Minibinder design against a Chloroflexota single-stranded DNA-binding protein

An arginine at the end of a β-strand, just before a glycine-rich turn, was the landmark of this site on a single-stranded DNA-binding protein from a Chloroflexota bacterium. The starting design, a 92-residue minibinder, met it with acidic, aromatic and backbone groups. Every structure and outcome described here came from computational prediction, and none from experiment.

Target sequence: MKRHNRVILDGLIQSVRTEVRRVGGEAVPAVHFQIATDAVEKGGVHPAVAYGRLAAEIVIFGEAAAEHNVPVEVTLDGWLRTVWREEAPASTVVAERVVFHLPSEVRAAAVARLSALLNGEGGSHATG

Starting binder: SIEEIKARLERLVAEAGPLNSLADLFWLIYFLFKLLDEEAEESEDSEFDEDDDAVITIVRNPKTGSFTITFESKNEDSEFSQLVRYFLSLIQ

Predicted structure:
């Protein structure tokens, strides 16, 4: 791409909504969320989406943080995508990388859960 | 056959056991779609494809731990949509 489209945001993940989409016969895991970089009245809440493994990470790390009653503080790296709704365009941040700033005990719990899912439920391959 | 697919869905729910976390439910729904797509590929009839775009959304109430699951489908009359609704009836 000849022009730059990059967003780097530091903030809190909130309002997580998970989904699994079927598009063209493919199952696509996704997480829609908001990243709060400032108060809402200052325009500091931004819609975002993550796909695939990153979506799974957000779900898992978010659950670990909730279990320990800590906020989900992150640095998000991504790009802006136009979403056309009716006649008004809107922007959503498409996350490509997320760094979770969580206490070590919370991070360890999240990593353990992610490893268990990858080895137990997502680690085996079905022939087909 | 539809009955064989329903039986596979029932086994998937039974093997999942209690759904205690968002991650577990998220992966169960992912496997549902993979199972249905696998069945469509093995069938000479591809009525599961084109215009069968759909989404299942999962939201957890952080105060109660309750899950809200919604299903939206472009073609609600399709066999795919009917099977998804059947599956969701098993877990709710």
């Amino acid at each position: 791409m000849k022009r730059h489209n990059r967003v780097i945001l530091d903030g809190l993940i909130q309002s997580v909504r998970t989904e699994v989409r079927r598009v063209g016969g493919e199952a696509v895991p996704a997480v829609h969320f908001q990243i709060a970089t400032d108060a809402v009245e200052k325009g500091g809440v931004h819609p975002a989406v993550a796909y695939g493994r990153l979506a799974a990470e957000i779900v898992i790390f978010g659950e670990a943080a909730a279990e320990h009653n800590v906020p989900v503080e992150v640095t998000l790296d991504g790009w802006l995508r136009t979403v056309w709704r009716e006649e008004a365009p809107a922007s959503t941040v498409v996350a490509e990388r997320v760094v979770f700033h969580l206490p070590s005990e919370v991070r360890a719990a999240a990593v353990a859960r992610l490893s268990a899912l990858l080895n137990g439920e997502g680690g085996s391959h079905a022939t087909g | 056959s539809i009955e064989e697919i329903k039986a596979r869905l029932e086994r998937l729910v039974a093997e999942a056991g209690p759904l205690n976390s968002l991650a577990d439910l998220f992966w169960l729904i992912y496997f549902l779609f993979k199972l249905l797509d696998e069945e469509a590929e093995e069938s000479e009839d591809s009525e599961f494809d084109e215009d069968d775009d759909a989404v299942i959304t999962i939201v957890r109430n952080p105060k109660t731990g309750s899950f809200t699951i919604t299903f939206e489908s472009k073609n609600e009359d399709s066999e795919f949509s009917q099977l998804v609704r059947y599956f969701l009836s098993l877990i709710q």

The arginine was the target's R22. The binder's first strand paired with the target's strand from T18 to R22, while its second helix lay across that strand and reached the helices bearing E63 and R113. Each mutant was made from, and compared with, the best design so far, called the template.

1. S21N changed a binder loop serine that hydrogen-bonded to the target's R113. This edit was predicted to have a neutral influence on binding, and the template was kept. The asparagine only grazed the target's E63 and R113, and the binder's A23 lost its backbone hydrogen bond to E63. Neither lost bond seemed essential.

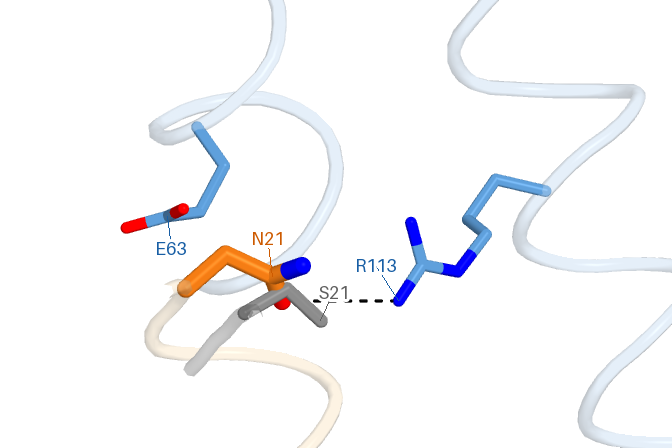
S21N near the target's E63 and R113, with the old side chain in gray, the new one in orange and target residues in blue. The close-ups each come from a single predicted structure, whose polar contacts are dashed; a bond that most other predictions lack is treated as absent in the text.

2. D53I replaced a binder loop aspartate that hydrogen-bonded to the backbone of the target's G24. Owing to the edit, the modelled complex weakened, and the template stood. I53 made a backbone hydrogen bond with the target's R22, but the G24 bond went, as did the one from the binder's D52 backbone to R22. A branched, greasy side chain probably suited this polar turn poorly.

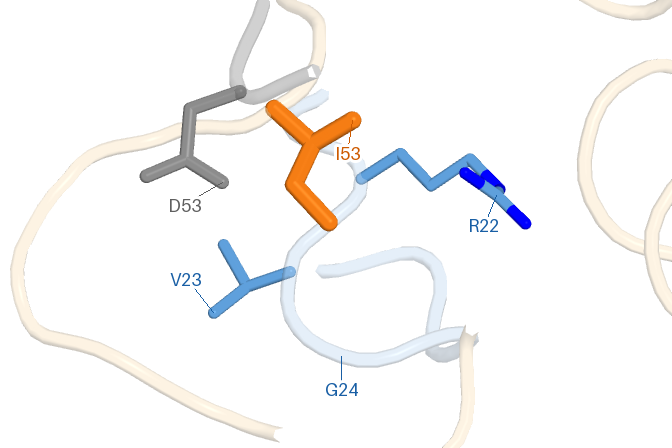
D53I beside the target's R22, V23 and G24.

3. F26L altered a residue of the binder's second helix that packed against the target's T18, V20, P29 and A56. Carrying it, the binder was improved in predicted binding and became the template. Leucine kept only the contacts with T18 and A56. Touching less was no handicap, perhaps because the ring had crowded the space between the target's strands and helix.

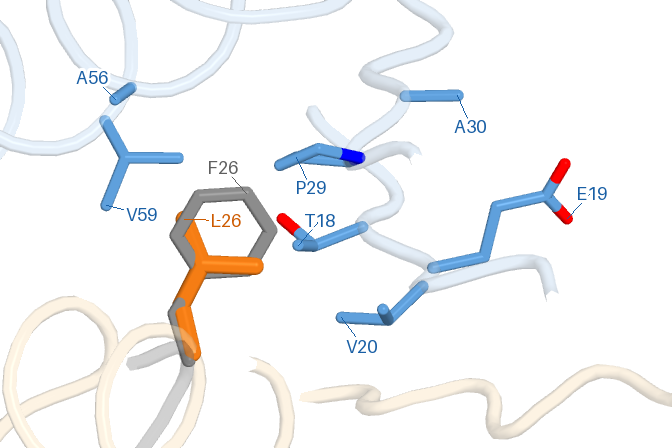
F26L among the target's T18, E19, V20, P29, A30, A56 and V59.

4. D37N, farther along that helix, changed an aspartate that formed a salt bridge with the target's R22 and rested against G25. The edit favored binding in the prediction and was carried forward. Asparagine still hydrogen-bonded to R22 and touched G25, and it added a hydrogen bond to the G25 backbone. An amide can donate hydrogen bonds as well as accept them, which may have outweighed the lost charge.

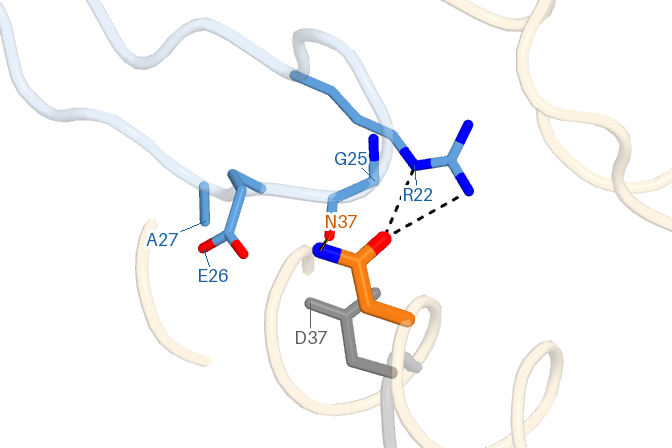
D37N with the target's R22, G25, E26 and A27.

5. D53E lengthened the binder aspartate that bonded to the target's G24 backbone. The complex was predicted to hold about as before, so the template was unchanged. Glutamate gave up that bond and only brushed the target's R22. Since both replacements lost the G24 bond, isoleucine's penalty more likely came from its greasiness or its effect on the neighboring backbone.

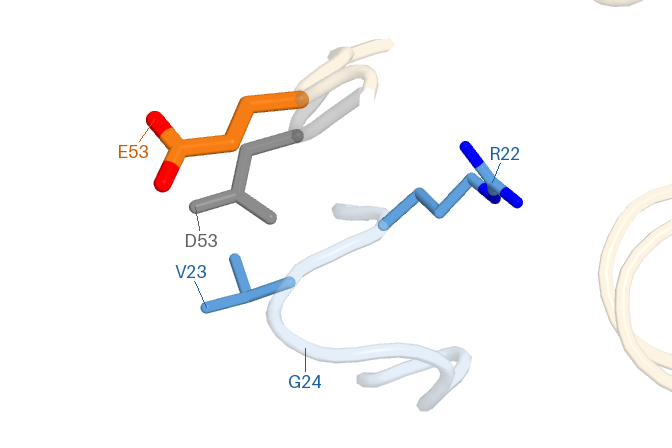
D53E beside the target's R22, V23 and G24.

6. S21N and I56V were made together. The binder's S21 had bonded to the target's R113, and I56, in the first strand, had paired backbone to backbone with the target's V20. Carrying both, the binder improved in computed binding and became the template. V56 kept the pairing, and N21 lay against the target's E63. The binder's A23 now touched the target's I60, and its W27 reached P29 and A56. Meanwhile, binder residues L22, L26 and N37 lost their packing on E63, A56 and G25, respectively. The smaller valine may have let the helix resettle, but it was never tested alone, so the credit belonged to the pair.

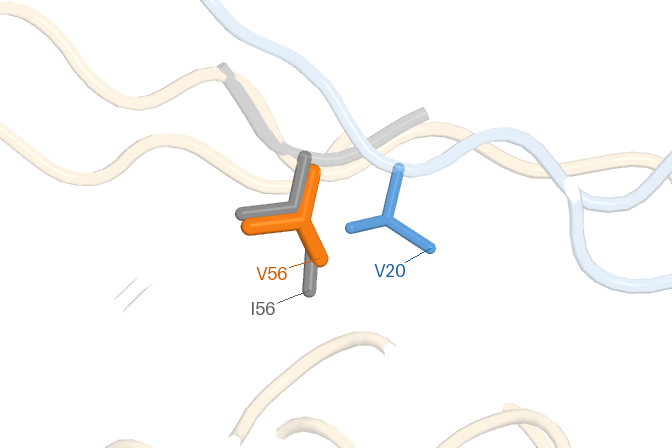
I56V opposite the target's V20.

7. F48V changed a binder loop residue with no lasting target contact. Its predicted influence on binding was neutral, and the template remained. Valine made only glancing contact with the target's G25, suggesting that the interface depended little on this position.

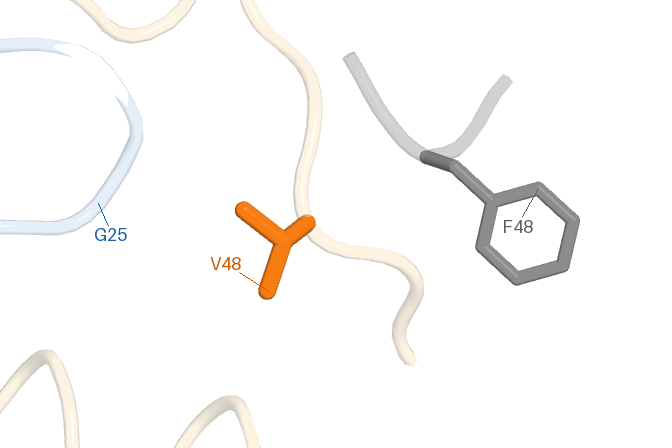
F48V near the target's G25, with the old binder laid onto the new pose.

8. L26F restored the original ring where the binder's leucine now packed only on the target's T18. With this edit the modelled complex weakened, and leucine was retained. Phenylalanine touched the target's T18, V20, P29, A55, A56 and V59, and the binder's L22 regained E63. However, the binder's W27 came off P29 and its F33 came off A27. The ring apparently won its contacts at its neighbors' expense.

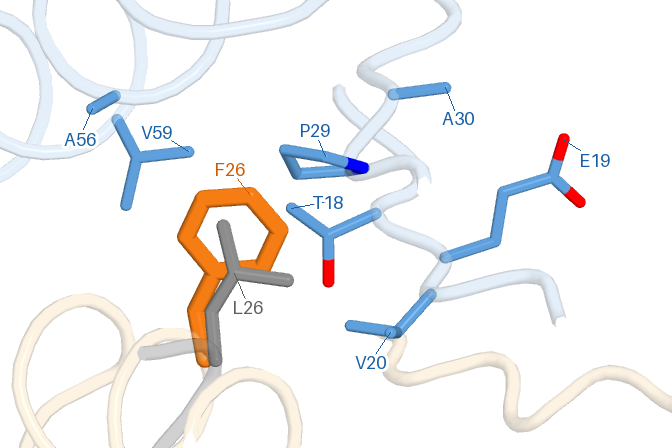
L26F among the target's T18, E19, V20, P29, A30, A56 and V59.

9. E50D shortened a binder loop glutamate that had no steady hold on the target. The mutant was essentially unchanged in predicted binding and was not adopted. Aspartate just skimmed the target's G24 and G25, so exchanging acids at this fringe probably mattered little.

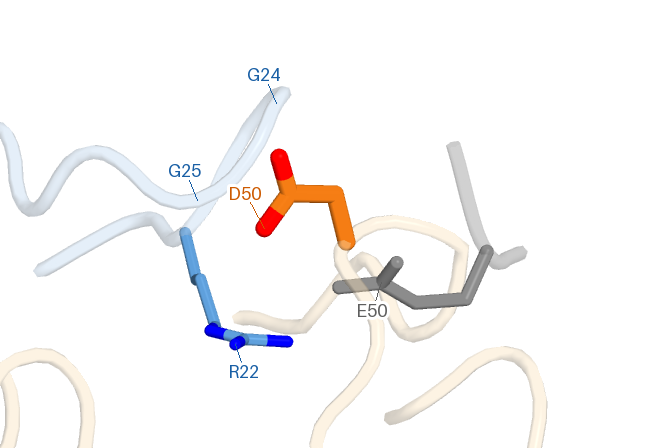
E50D near the target's R22, G24 and G25, with the old binder laid onto the new pose.

10. L26Y and K34F put two aromatic residues into the binder's second helix, where L26 had packed on the target's T18 and K34 had grazed A27. Together they were predicted to strongly disfavor binding, and the template stayed. Y26 packed on the target's T18, V20, P29 and V59 and hydrogen-bonded to the A30 backbone, while F34 still only grazed A27. The binder's L22 picked up E63, and its W27 lost P29 and gained E121. Crowding at position 26 would fit the phenylalanine results, though K34F could have shared the blame.

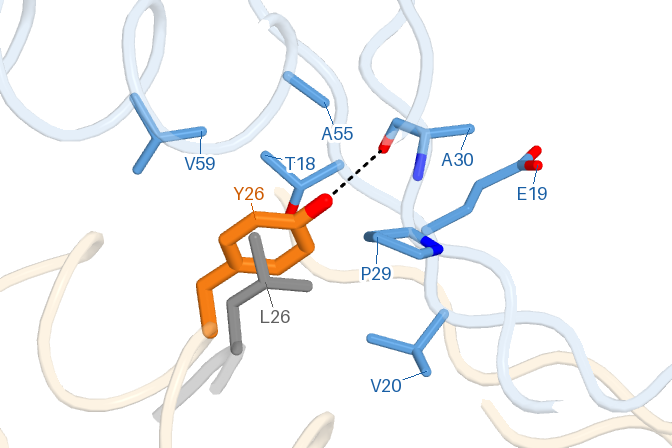
L26Y among the target's T18, E19, V20, P29, A30, A55 and V59.

11. D24T replaced a binder helix aspartate that had formed a salt bridge with the target's R113 in the starting design but now only brushed L117. Owing to the edit, the predicted complex weakened, and it was dropped. Threonine scarcely reached R113. The binder's L22 gained contact with E63, but its W27 left P29 and its I58 backbone lost a hydrogen bond to T18. Aspartate often stabilizes the first turn of a helix, so the damage may have been indirect.

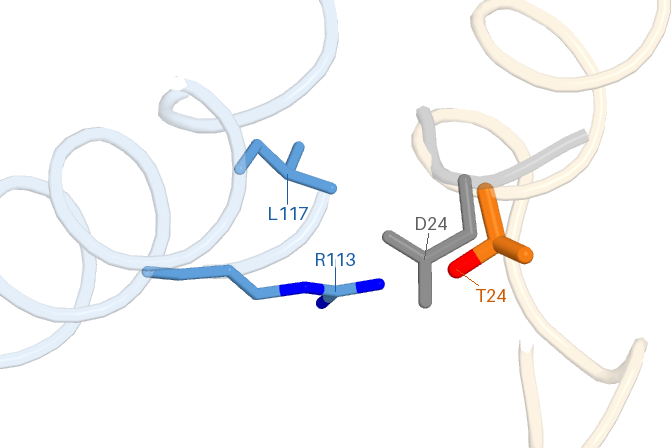
D24T near the target's R113 and L117.

12. Y30V removed a binder tyrosine that lay on the target's A27 and P29. The mutant was impaired in predicted binding relative to the template, which was kept. Valine touched the target's V20 and P29 but missed A27. The binder's N37 regained its packing on G25, while its L26 lost T18. A short, β-branched residue probably covered this patch less well, and it is also a poor helix former.

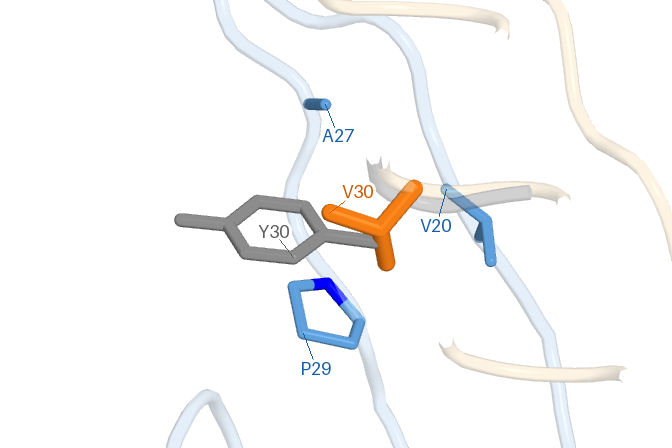
Y30V with the target's V20, A27 and P29.

13. F31R changed a binder helix residue that had touched the target's E121 at the start but had no steady contact in the template. The edit was computed to be neutral for binding and was not carried forward. Arginine found no steady partner either, although the binder's Y30 gained contact with the target's V20. Tolerance of so different a side chain suggested a position outside the interface.

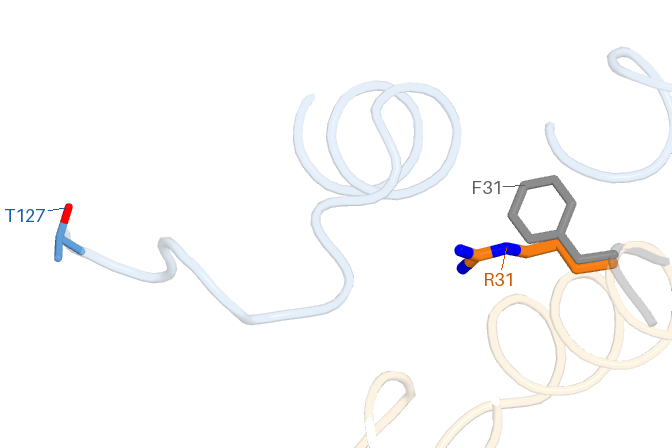
F31R shown with the target's T127.

14. L26F and D53E were combined, replacing the binder leucine on the target's T18 and the aspartate bonded to G24. With both edits the modelled complex weakened, and the template stood. F26 spread over the target's T18, V20, P29, A56 and V59, while E53 hardly touched R22. Again the binder's L22 gained E63, its W27 lost P29 and its F33 lost A27. This echoed L26F alone, and D53E had been neutral on an earlier template, so the ring was the likely cause.

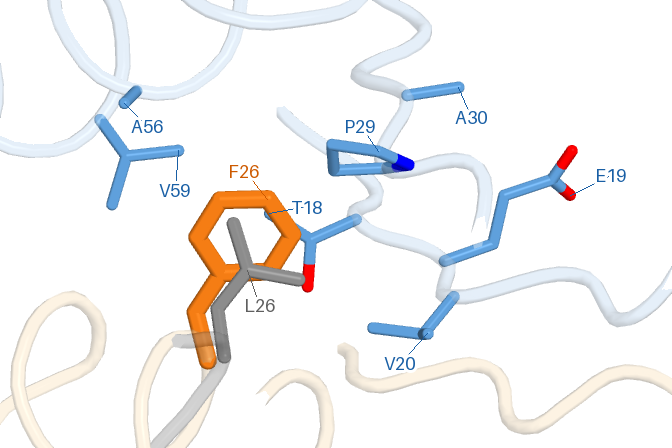
L26F, from the double mutant, among the target's T18, E19, V20, P29, A30, A56 and V59.

15. L22K changed a binder helix leucine that packed on the target's T18 and V59 and hydrogen-bonded through its backbone to E63. Carrying lysine, the binder was severely impaired in predicted binding, so leucine stayed. K22 kept those contacts, and the binder's L26 regained A56. Yet the binder's W27 left P29, and its strand lost both the I58 backbone bond to the target's T18 and the V59 packing on R17. A charge in this largely nonpolar niche probably unsettled the adjoining strand.

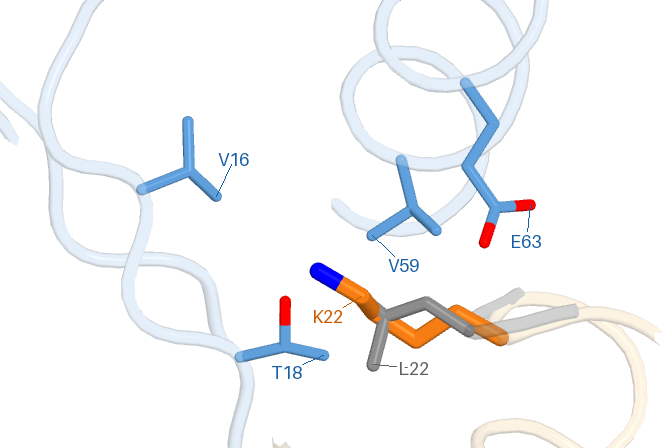
L22K with the target's V16, T18, V59 and E63.

16. V56F enlarged the binder valine whose backbone paired with the target's V20. The edit was predicted to strongly disfavor binding, and the template was retained. The mutant could not be placed on the target with confidence, leaving no contacts to interpret. A ring may simply have been too large for a position that accommodated valine and isoleucine.

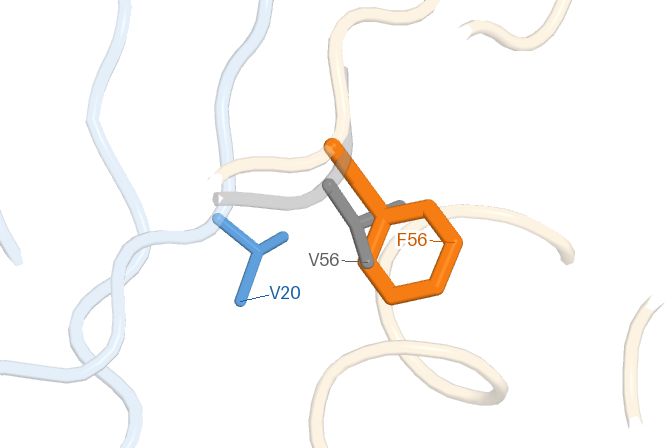
V56F shown with the target's V20.

The best design overall was the template from mutant 6, carrying S21N, F26L, D37N and I56V. Its predicted binding was far better than that of the starting design, and its interface was modelled with confidence.

Final binder: SIEEIKARLERLVAEAGPLNNLADLLWLIYFLFKLLNEEAEESEDSEFDEDDDAVVTIVRNPKTGSFTITFESKNEDSEFSQLVRYFLSLIQ

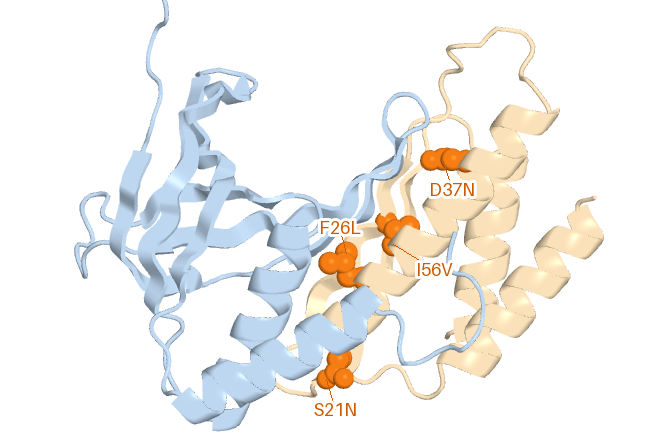
The final complex, with the target in pale blue, the binder in pale orange and the side chains that differ from the start as orange spheres.

The predictions favored a binder that paired with the target's strand and packed a helix beside it without crowding. Binder positions 54, 56 and 58 supplied backbone bonds to the target's R22, V20 and T18, with a compact aliphatic residue preferred at 56. On the helix, the models favored leucine at 22 and 26 against the target's T18, and tyrosine over valine at 30 against A27 and P29. The binder's W27, F33 and R60 were never edited, but they provided aromatic packing and a salt bridge to the target's E63. Several of the poorer mutants lost the contact between W27 and the target's P29.

Around the target's R22 and its glycine turn, the predictions favored polar groups, with an amide at binder position 37 and an acid at 53. Aspartate was preferred to threonine at 24, while 31, 48 and 50 tolerated the changes tried. The choices to avoid were rings at 26 or 56, lysine at 22 and isoleucine at 53, even where the new side chain touched more of the target.